Nanobody side chains on a helical face of a transposase

The target was a bacterial IS200/IS605 family transposase: MIQGTVPDAATRWARYRIGYHFVWIPKYRRRILTPEVEATVKAAIASACETADMALLALETDMDHVHAFVSAKPSVSPADAVRVLKGASSRAVRKQHPDIASTCGERALWAQSYYVGTTGDMSAQTVRHYIEHCQGL

The starting binder was a nanobody (VHH) of 114 residues: QVQLQESGGGLVQAGGSLRLSCAASGSLSYPAVMGWYRQAPGKQREFVAISQRRTTTTAGSVKGRFTISRDNAKNTVYLQMNSLEPEDTAVYYCNVYNNGDNYWGQGTQVTVSA

The predicted pose of the binder on its target:
Amino acid sequence: MIQGTVPDAATRWARYRIGYHFVWIPKYRRRILTPEVEATVKAAIASACETADMALLALETDMDHVHAFVSAKPSVSPADAVRVLKGASSRAVRKQHPDIASTCGERALWAQSYYVGTTGDMSAQTVRHYIEHCQGL
Amino acid sequence: QVQLQESGGGLVQAGGSLRLSCAASGSLSYPAVMGWYRQAPGKQREFVAISQRRTTTTAGSVKGRFTISRDNAKNTVYLQMNSLEPEDTAVYYCNVYNNGDNYWGQGTQVTVSA
């Protein structure tokens, strides 16, 4: 078994090694990721990755950010991948924790912006800084 | 509905090992996610590990000492805890996410004595 951050994979037509580092925050940077909400977010993201045939390689949260590292097929754009992850976790949190979700507004749980990187080492602090200064993406 | 039964907790000396088990009864749909959380006295519940079908994610504080695994045929998730330290003393809770719902076990006490 080959050890590495992103595994080799294949489709019928391609061999690839594709990984995305995503970071995003709650709308208004609300500190909603309490232990109960964290559990819902992590489970929903893991479940969505299995359904979408994406490999969840790493997943960390704190009170005000989500950091997800996933591998996806070449046919899946980073925008589509993060939309799946944000959408699934937002729906789960609104269902399980509606009072907390409402502090992020009537409809949105997450800020629209996100960070995506495909290679390189970037600290969580650097990625947070990018997201905080690229509002509205 | 999903019902969870945890077992394997207890008292152990520092440096020892325990293996927790959590069996889920009822219908689990693909993809169900199973995991472990813990709550020490006076602290908030914290993430320990989750297991998907092929991959796992483990909290950094216990990585290398704790290993999550699952037996899909038995709908059971395990937590192997090695090199236990007194700060690992907590109630350990099983969590199952299935069809958009979270289910929690009643918890099993783990006590690590010096």

Residues are numbered sequentially along each chain, not by an antibody scheme. All structures and effects were computed rather than measured, with each effect obtained by comparing predicted interfaces.

The site was mainly a helical stretch of the target from P35 to T51, together with its helical residues A92, K95 and Q96 and strand residues L56, A58 and L59. In the starting model, the binder's framework covered one end of the stretch: Q44 lay against target P35, R45 formed a salt bridge with target E36, Y37 and W104 met target A39, and F47 met target K42. The CDR1 and CDR2 loops covered the other end, around target A46, S47 and E50. CDR3 reached from target T40 and A43 across to target K95 and Q96.

Each variant was made from the incumbent, meaning the best design so far, and compared with it.

1. R53T was worth a look, because it made little difference to predicted binding. In CDR2, R53 had hydrogen-bonded to target E50 through its backbone. Threonine kept that bond and added a side-chain hydrogen bond to the same glutamate. A backbone contact can survive a change of side chain, which may explain why arginine's length and positive charge were dispensable. The starting design remained the incumbent.

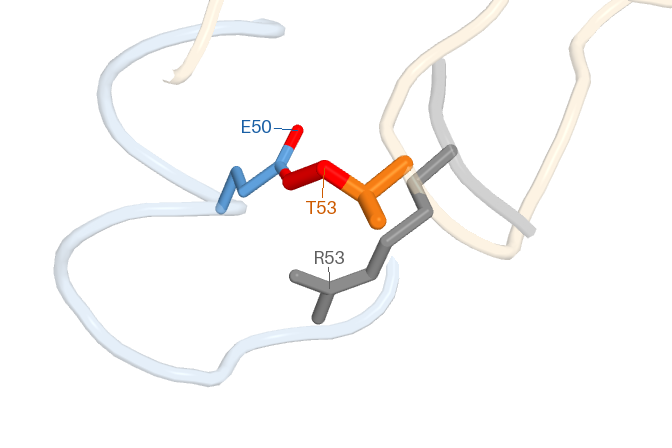
R53T is shown beside target E50, with the old side chain in gray, the new one in orange and the target in blue. Only one of the repeated predictions is pictured each time, with dashes for its possible hydrogen bonds; a bond that most other predictions lack is treated as absent in the text.

2. Introducing Q52K into the binder sharply lowered its predicted affinity. Q52, also in CDR2, had rested against target A46 and hydrogen-bonded to its backbone. With lysine, the binder could not be placed reliably, so there were no new contacts to interpret. A longer, charged side chain probably could not reproduce the fit of a neutral amide against the helix. The edit was dropped.

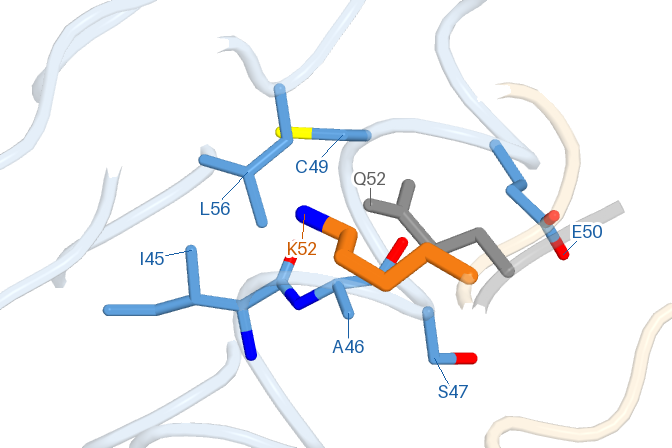
Q52K is laid onto the earlier design's pose, with target I45, A46, S47, C49, E50 and L56.

3. In the Y97W variant, modelled recognition of the target was poorer. Y97 in CDR3 had lain across target A43, A44, S47 and A92, whose small side chains leave room for a ring to approach closely. The tryptophan variant had no dependable binding geometry. Tryptophan is also aromatic, but its larger ring system may have matched this surface less well. Tyrosine was retained.

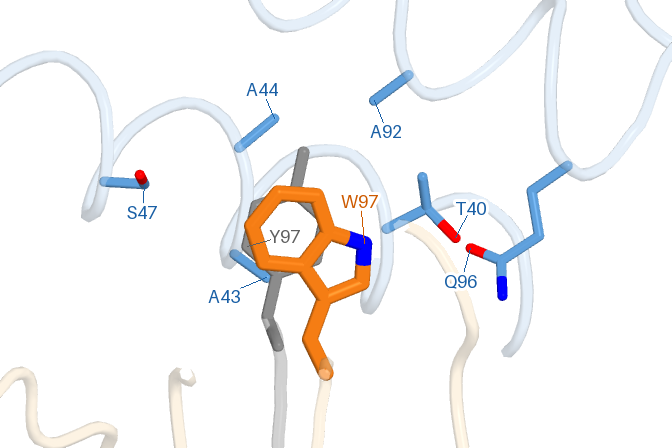
Y97W is shown among target T40, A43, A44, S47, A92 and Q96.

4. Following V33Y, computed affinity fell far below that of the incumbent. V33 in CDR1 had sat against target A46 and S47, whereas the variant's position on the target was uncertain. Valine is compact, and where it already touches a helix there may be no space for a tyrosine ring. Crowding was therefore a plausible cause, and valine stayed.

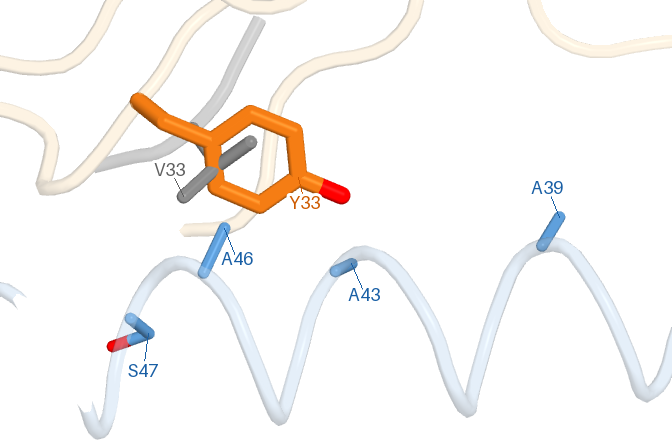
V33Y is shown with target A39, A43, A46 and S47.

5. A32K deserved a look, because it left expected binding about where it was. Although next to binder V33 in CDR1, A32 had made no consistent contact with the target, and lysine only grazed target E50. Opposite charges brought loosely together on a wet surface often gain little, as seemed to be the case here. The edit was not carried forward.

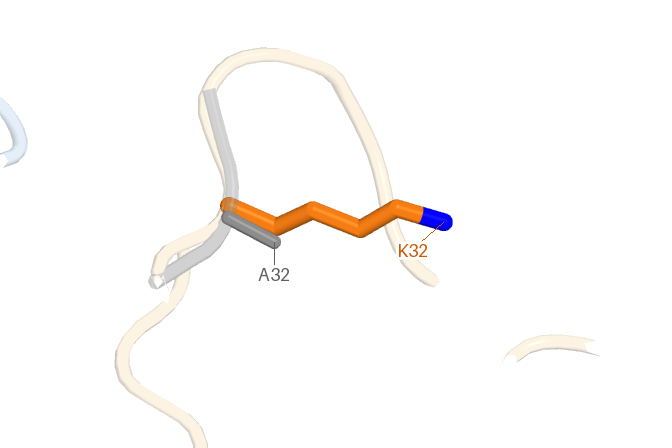
A32K is shown with no target residue near enough to be drawn.

6. Introducing P31A raised the binder's predicted affinity for the target. P31 in CDR1 had leaned on target E50. Alanine preserved that contact and gained a backbone hydrogen bond to target S47. Proline lacks a backbone amide hydrogen and restricts the shape of a loop, so its removal probably allowed the main chain to engage the serine. The P31A variant became the incumbent.

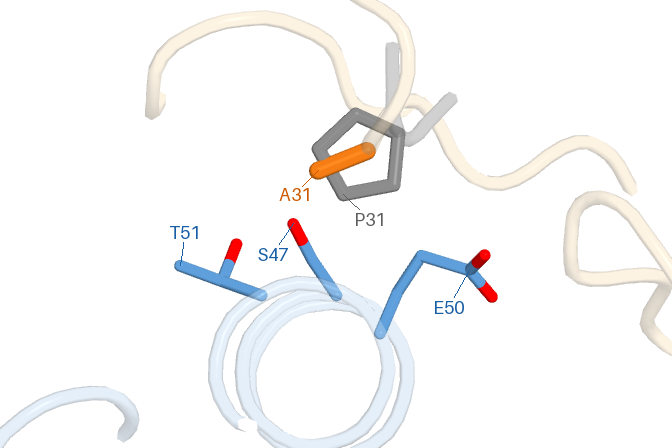
P31A is shown with target S47, E50 and T51.

7. In the G100F variant, predicted recognition was much poorer. The backbone of G100 in CDR3 had hydrogen-bonded to target Q96, and with phenylalanine no trustworthy arrangement of the complex emerged. A rigid, hydrophobic ring may have been hard to accommodate near the polar side chains of target R91, K95 and Q96. This variant alone could not distinguish a need for glycine from an intolerance of phenylalanine. The edit was discarded.

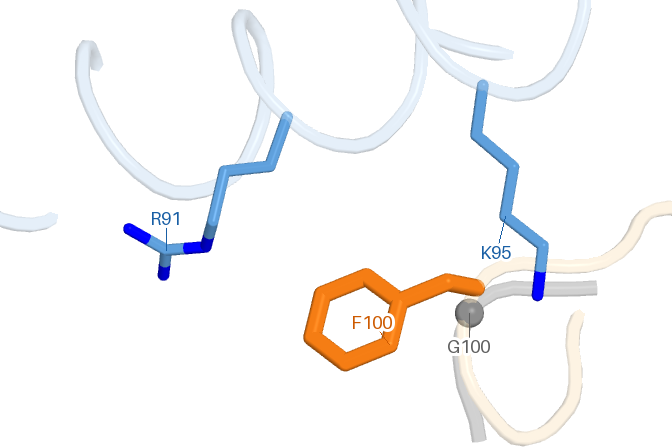
G100F is shown near target R91 and K95.

8. Modelled affinity following Y97F, with the incumbent as reference, decreased greatly. The edit removed only the hydroxyl from the ring that had covered target A43, A44, S47 and A92, yet the binding mode became uncertain. This suggested that the hydroxyl mattered, although no hydrogen bond had been identified for it and the contacts did not explain the size of the loss. Y97 was kept.

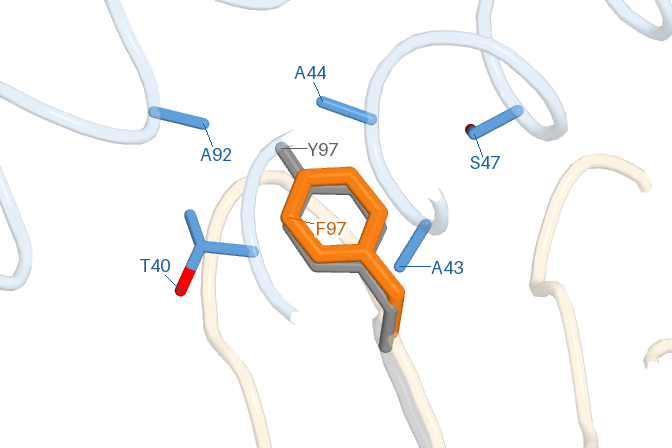
Y97F is shown with target T40, A43, A44, S47 and A92.

9. R53D merited attention, because it severely impaired predicted binding. In the incumbent, R53 lay against target E50, while the aspartate variant could not be positioned with any certainty. Since threonine had been tolerated here, losing arginine was unlikely to be the whole cause. Repulsion between the new carboxylate and target E50 was a reading that fitted both variants. The incumbent was unchanged.

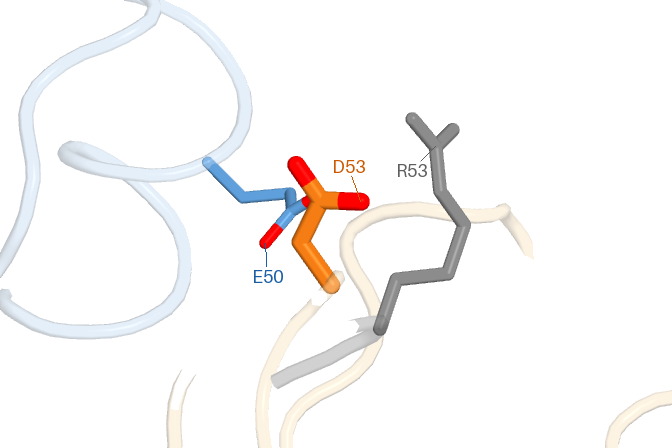
R53D is laid onto the earlier design's pose, beside target E50.

10. Introducing N102L into the binder increased its computed affinity. N102 in CDR3 had hydrogen-bonded to target T40. Leucine gave up that bond and settled against both A39 and T40 of the target. Alanine and threonine each offer a methyl group, and covering these with a nonpolar side chain was probably worth more than a hydrogen bond for which water could compete. The edit joined P31A in the new incumbent.

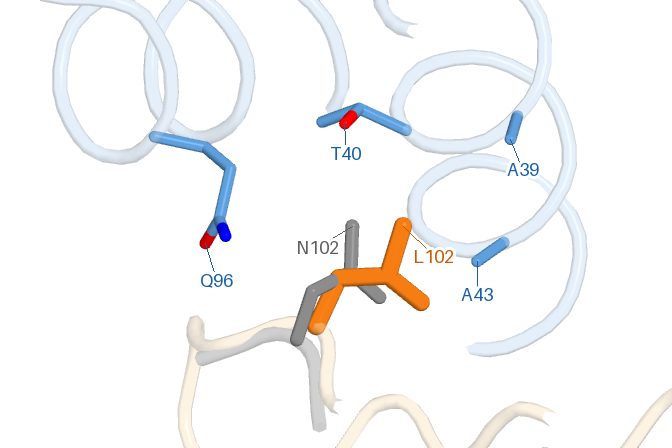
N102L is shown with target A39, T40, A43 and Q96.

11. In the Y97P variant, recognition of the target was predicted to be far weaker. Proline touched target S47 but lost tyrosine's contacts with target A43, A44 and A92, and the binder shifted. Binder Y37 gained a hydrogen bond to the backbone of target A39, binder I50 met target A46, and binder Q52 exchanged its bond to the backbone of target A46 for one to target E50. Binder A31 lost both its backbone bond to target S47 and its contact with target E50. The new contacts apparently did not compensate for those lost, and the edit was dropped.

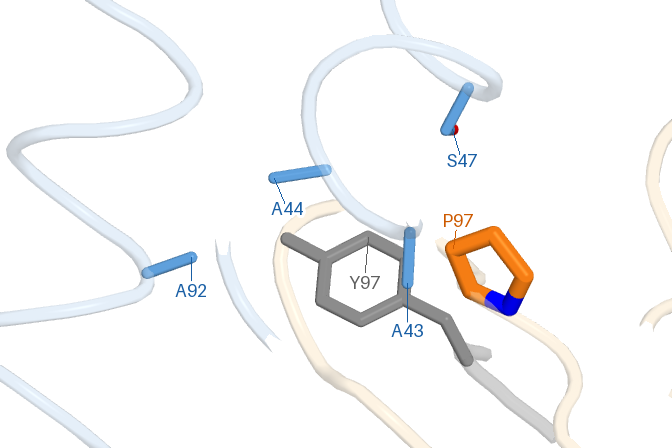
Y97P is shown with target A43, A44, S47 and A92.

12. Following A31D, expected affinity stayed near that of the incumbent. Aspartate retained alanine's backbone bond to target S47 and its contact with target E50, and added hydrogen bonds to target S47 and T51. The cost of stripping water from a carboxylate, or of placing it near target E50, may have offset these additions. The result supported the idea that the backbone was what mattered at this position. Alanine remained.

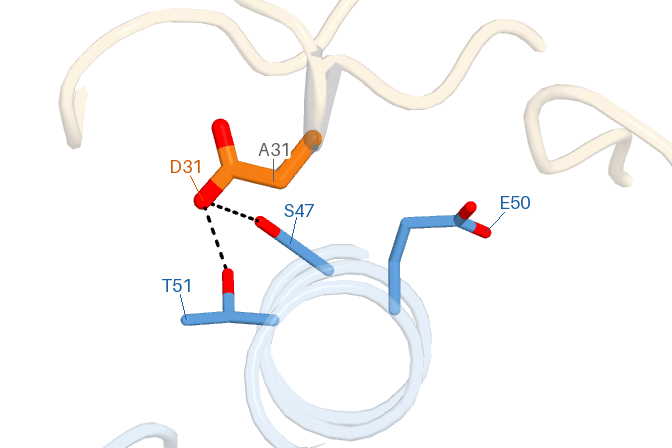
A31D is shown with target S47, E50 and T51.

13. G100Q was worth examining, because it scarcely moved modelled binding. In this incumbent, G100 only brushed target K95 and Q96, and glutamine made similarly faint contact with these and with target R91. Glycine was thus not essential. A flexible, polar side chain could presumably stay in water at this edge of the site more easily than phenylalanine could. The edit was not adopted.

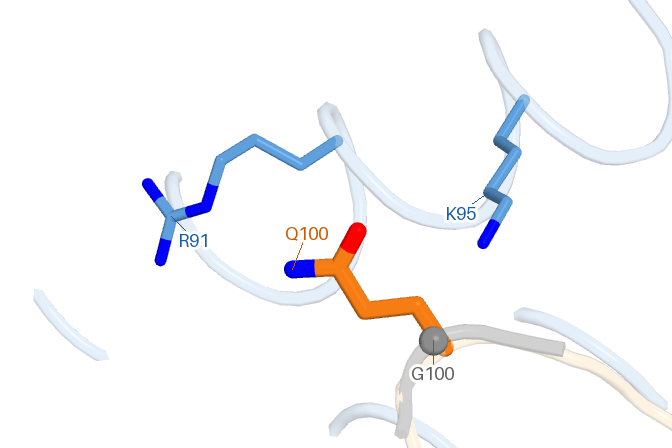
G100Q is shown near target R91 and K95.

14. Introducing L102H greatly reduced the binder's predicted affinity. Like leucine, histidine lay against target A39 and T40, and it also hydrogen-bonded to that threonine, so the contacts alone did not account for the loss. However, both asparagine and histidine had made such a bond, and both fared worse than leucine. The likely inference was that this patch favored an aliphatic surface over a polar partner. Leucine stayed.

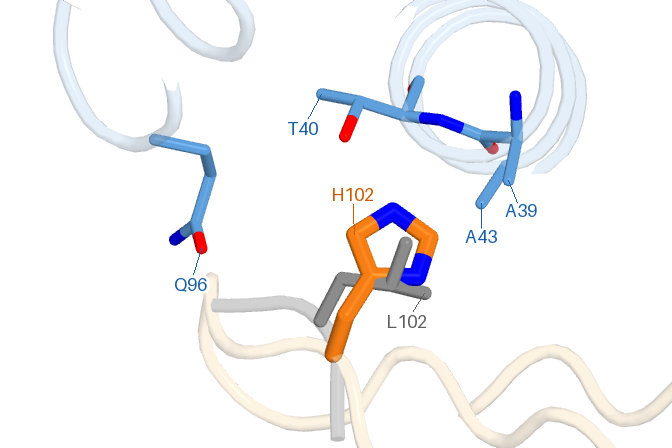
L102H is shown with target A39, T40, A43 and Q96.

15. In the Y97S variant, computed recognition was much poorer. Tyrosine had spanned target A43, A44, S47 and A92, whereas serine yielded no reliable placement of the binder. Serine has a hydroxyl but is probably too short to cover that surface. Taken with the tryptophan, phenylalanine and proline variants, this suggested that the position depended on tyrosine's particular combination of ring size and polar tip. The incumbent stood.

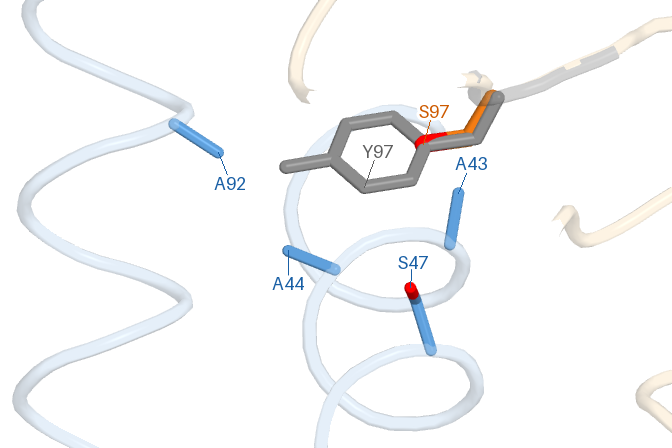
Y97S is laid onto the earlier design's pose, with target A43, A44, S47 and A92.

16. Predicted affinity following Y30W was roughly maintained relative to the incumbent. Y30 in CDR1 had rested on target E50. Tryptophan only skimmed that residue, and binder A31 lost its contact with it as well. These contacts with the glutamate therefore seemed to contribute little. The edit was not kept.

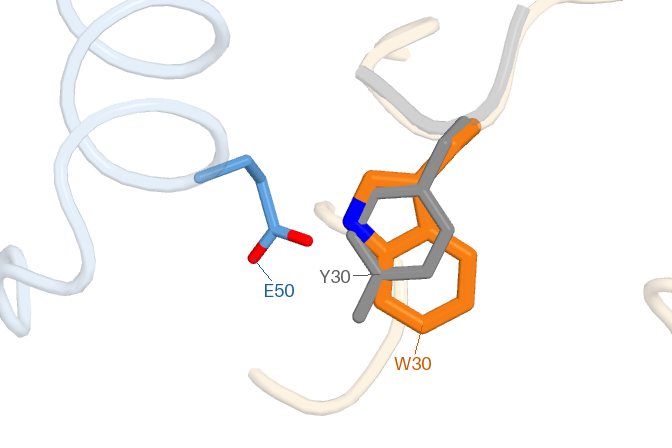
Y30W is shown beside target E50.

The best design overall was P31A/N102L: QVQLQESGGGLVQAGGSLRLSCAASGSLSYAAVMGWYRQAPGKQREFVAISQRRTTTTAGSVKGRFTISRDNAKNTVYLQMNSLEPEDTAVYYCNVYNNGDLYWGQGTQVTVSA

Its predicted binding was far better than that of the starting nanobody, and its interface was modelled with confidence.

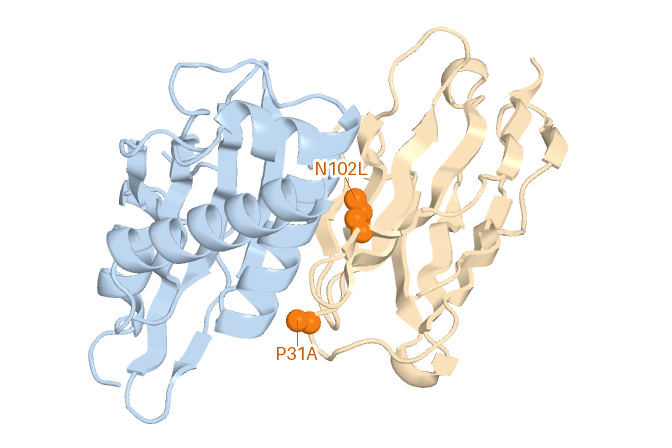
The whole final complex is shown with the target in pale blue, the binder in pale orange and the side chains changed by P31A/N102L as orange spheres.

For this target, the predictions favored a close fit to a helical face rich in small side chains. The binder positions that appeared to carry the interface were tyrosine at 97 over target A43, A44, S47 and A92, compact valine at 33 against target A46 and S47, and glutamine at 52 bonded to the backbone of target A46. The models also preferred nonpolar leucine at binder position 102, against target A39 and T40, and a residue at 31 whose backbone could bond to target S47, for which alanine sufficed. Binder Y37, Q44, F47 and W104 kept their contacts in the final design, as did the salt bridge from binder D101 to target K95, but their importance was not tested.

The predictions argued against replacing binder Y97, even with another aromatic residue, and against a bulky ring at 33 or 100, lysine at 52, aspartate at 53, proline at 31 or a polar residue at 102. Binder positions 30, 32, 53 and 100 each tolerated a substitution without benefiting from it. Extra side-chain hydrogen bonds did not by themselves improve predicted binding, which gained instead from the edits that brought a backbone bond and better nonpolar contact.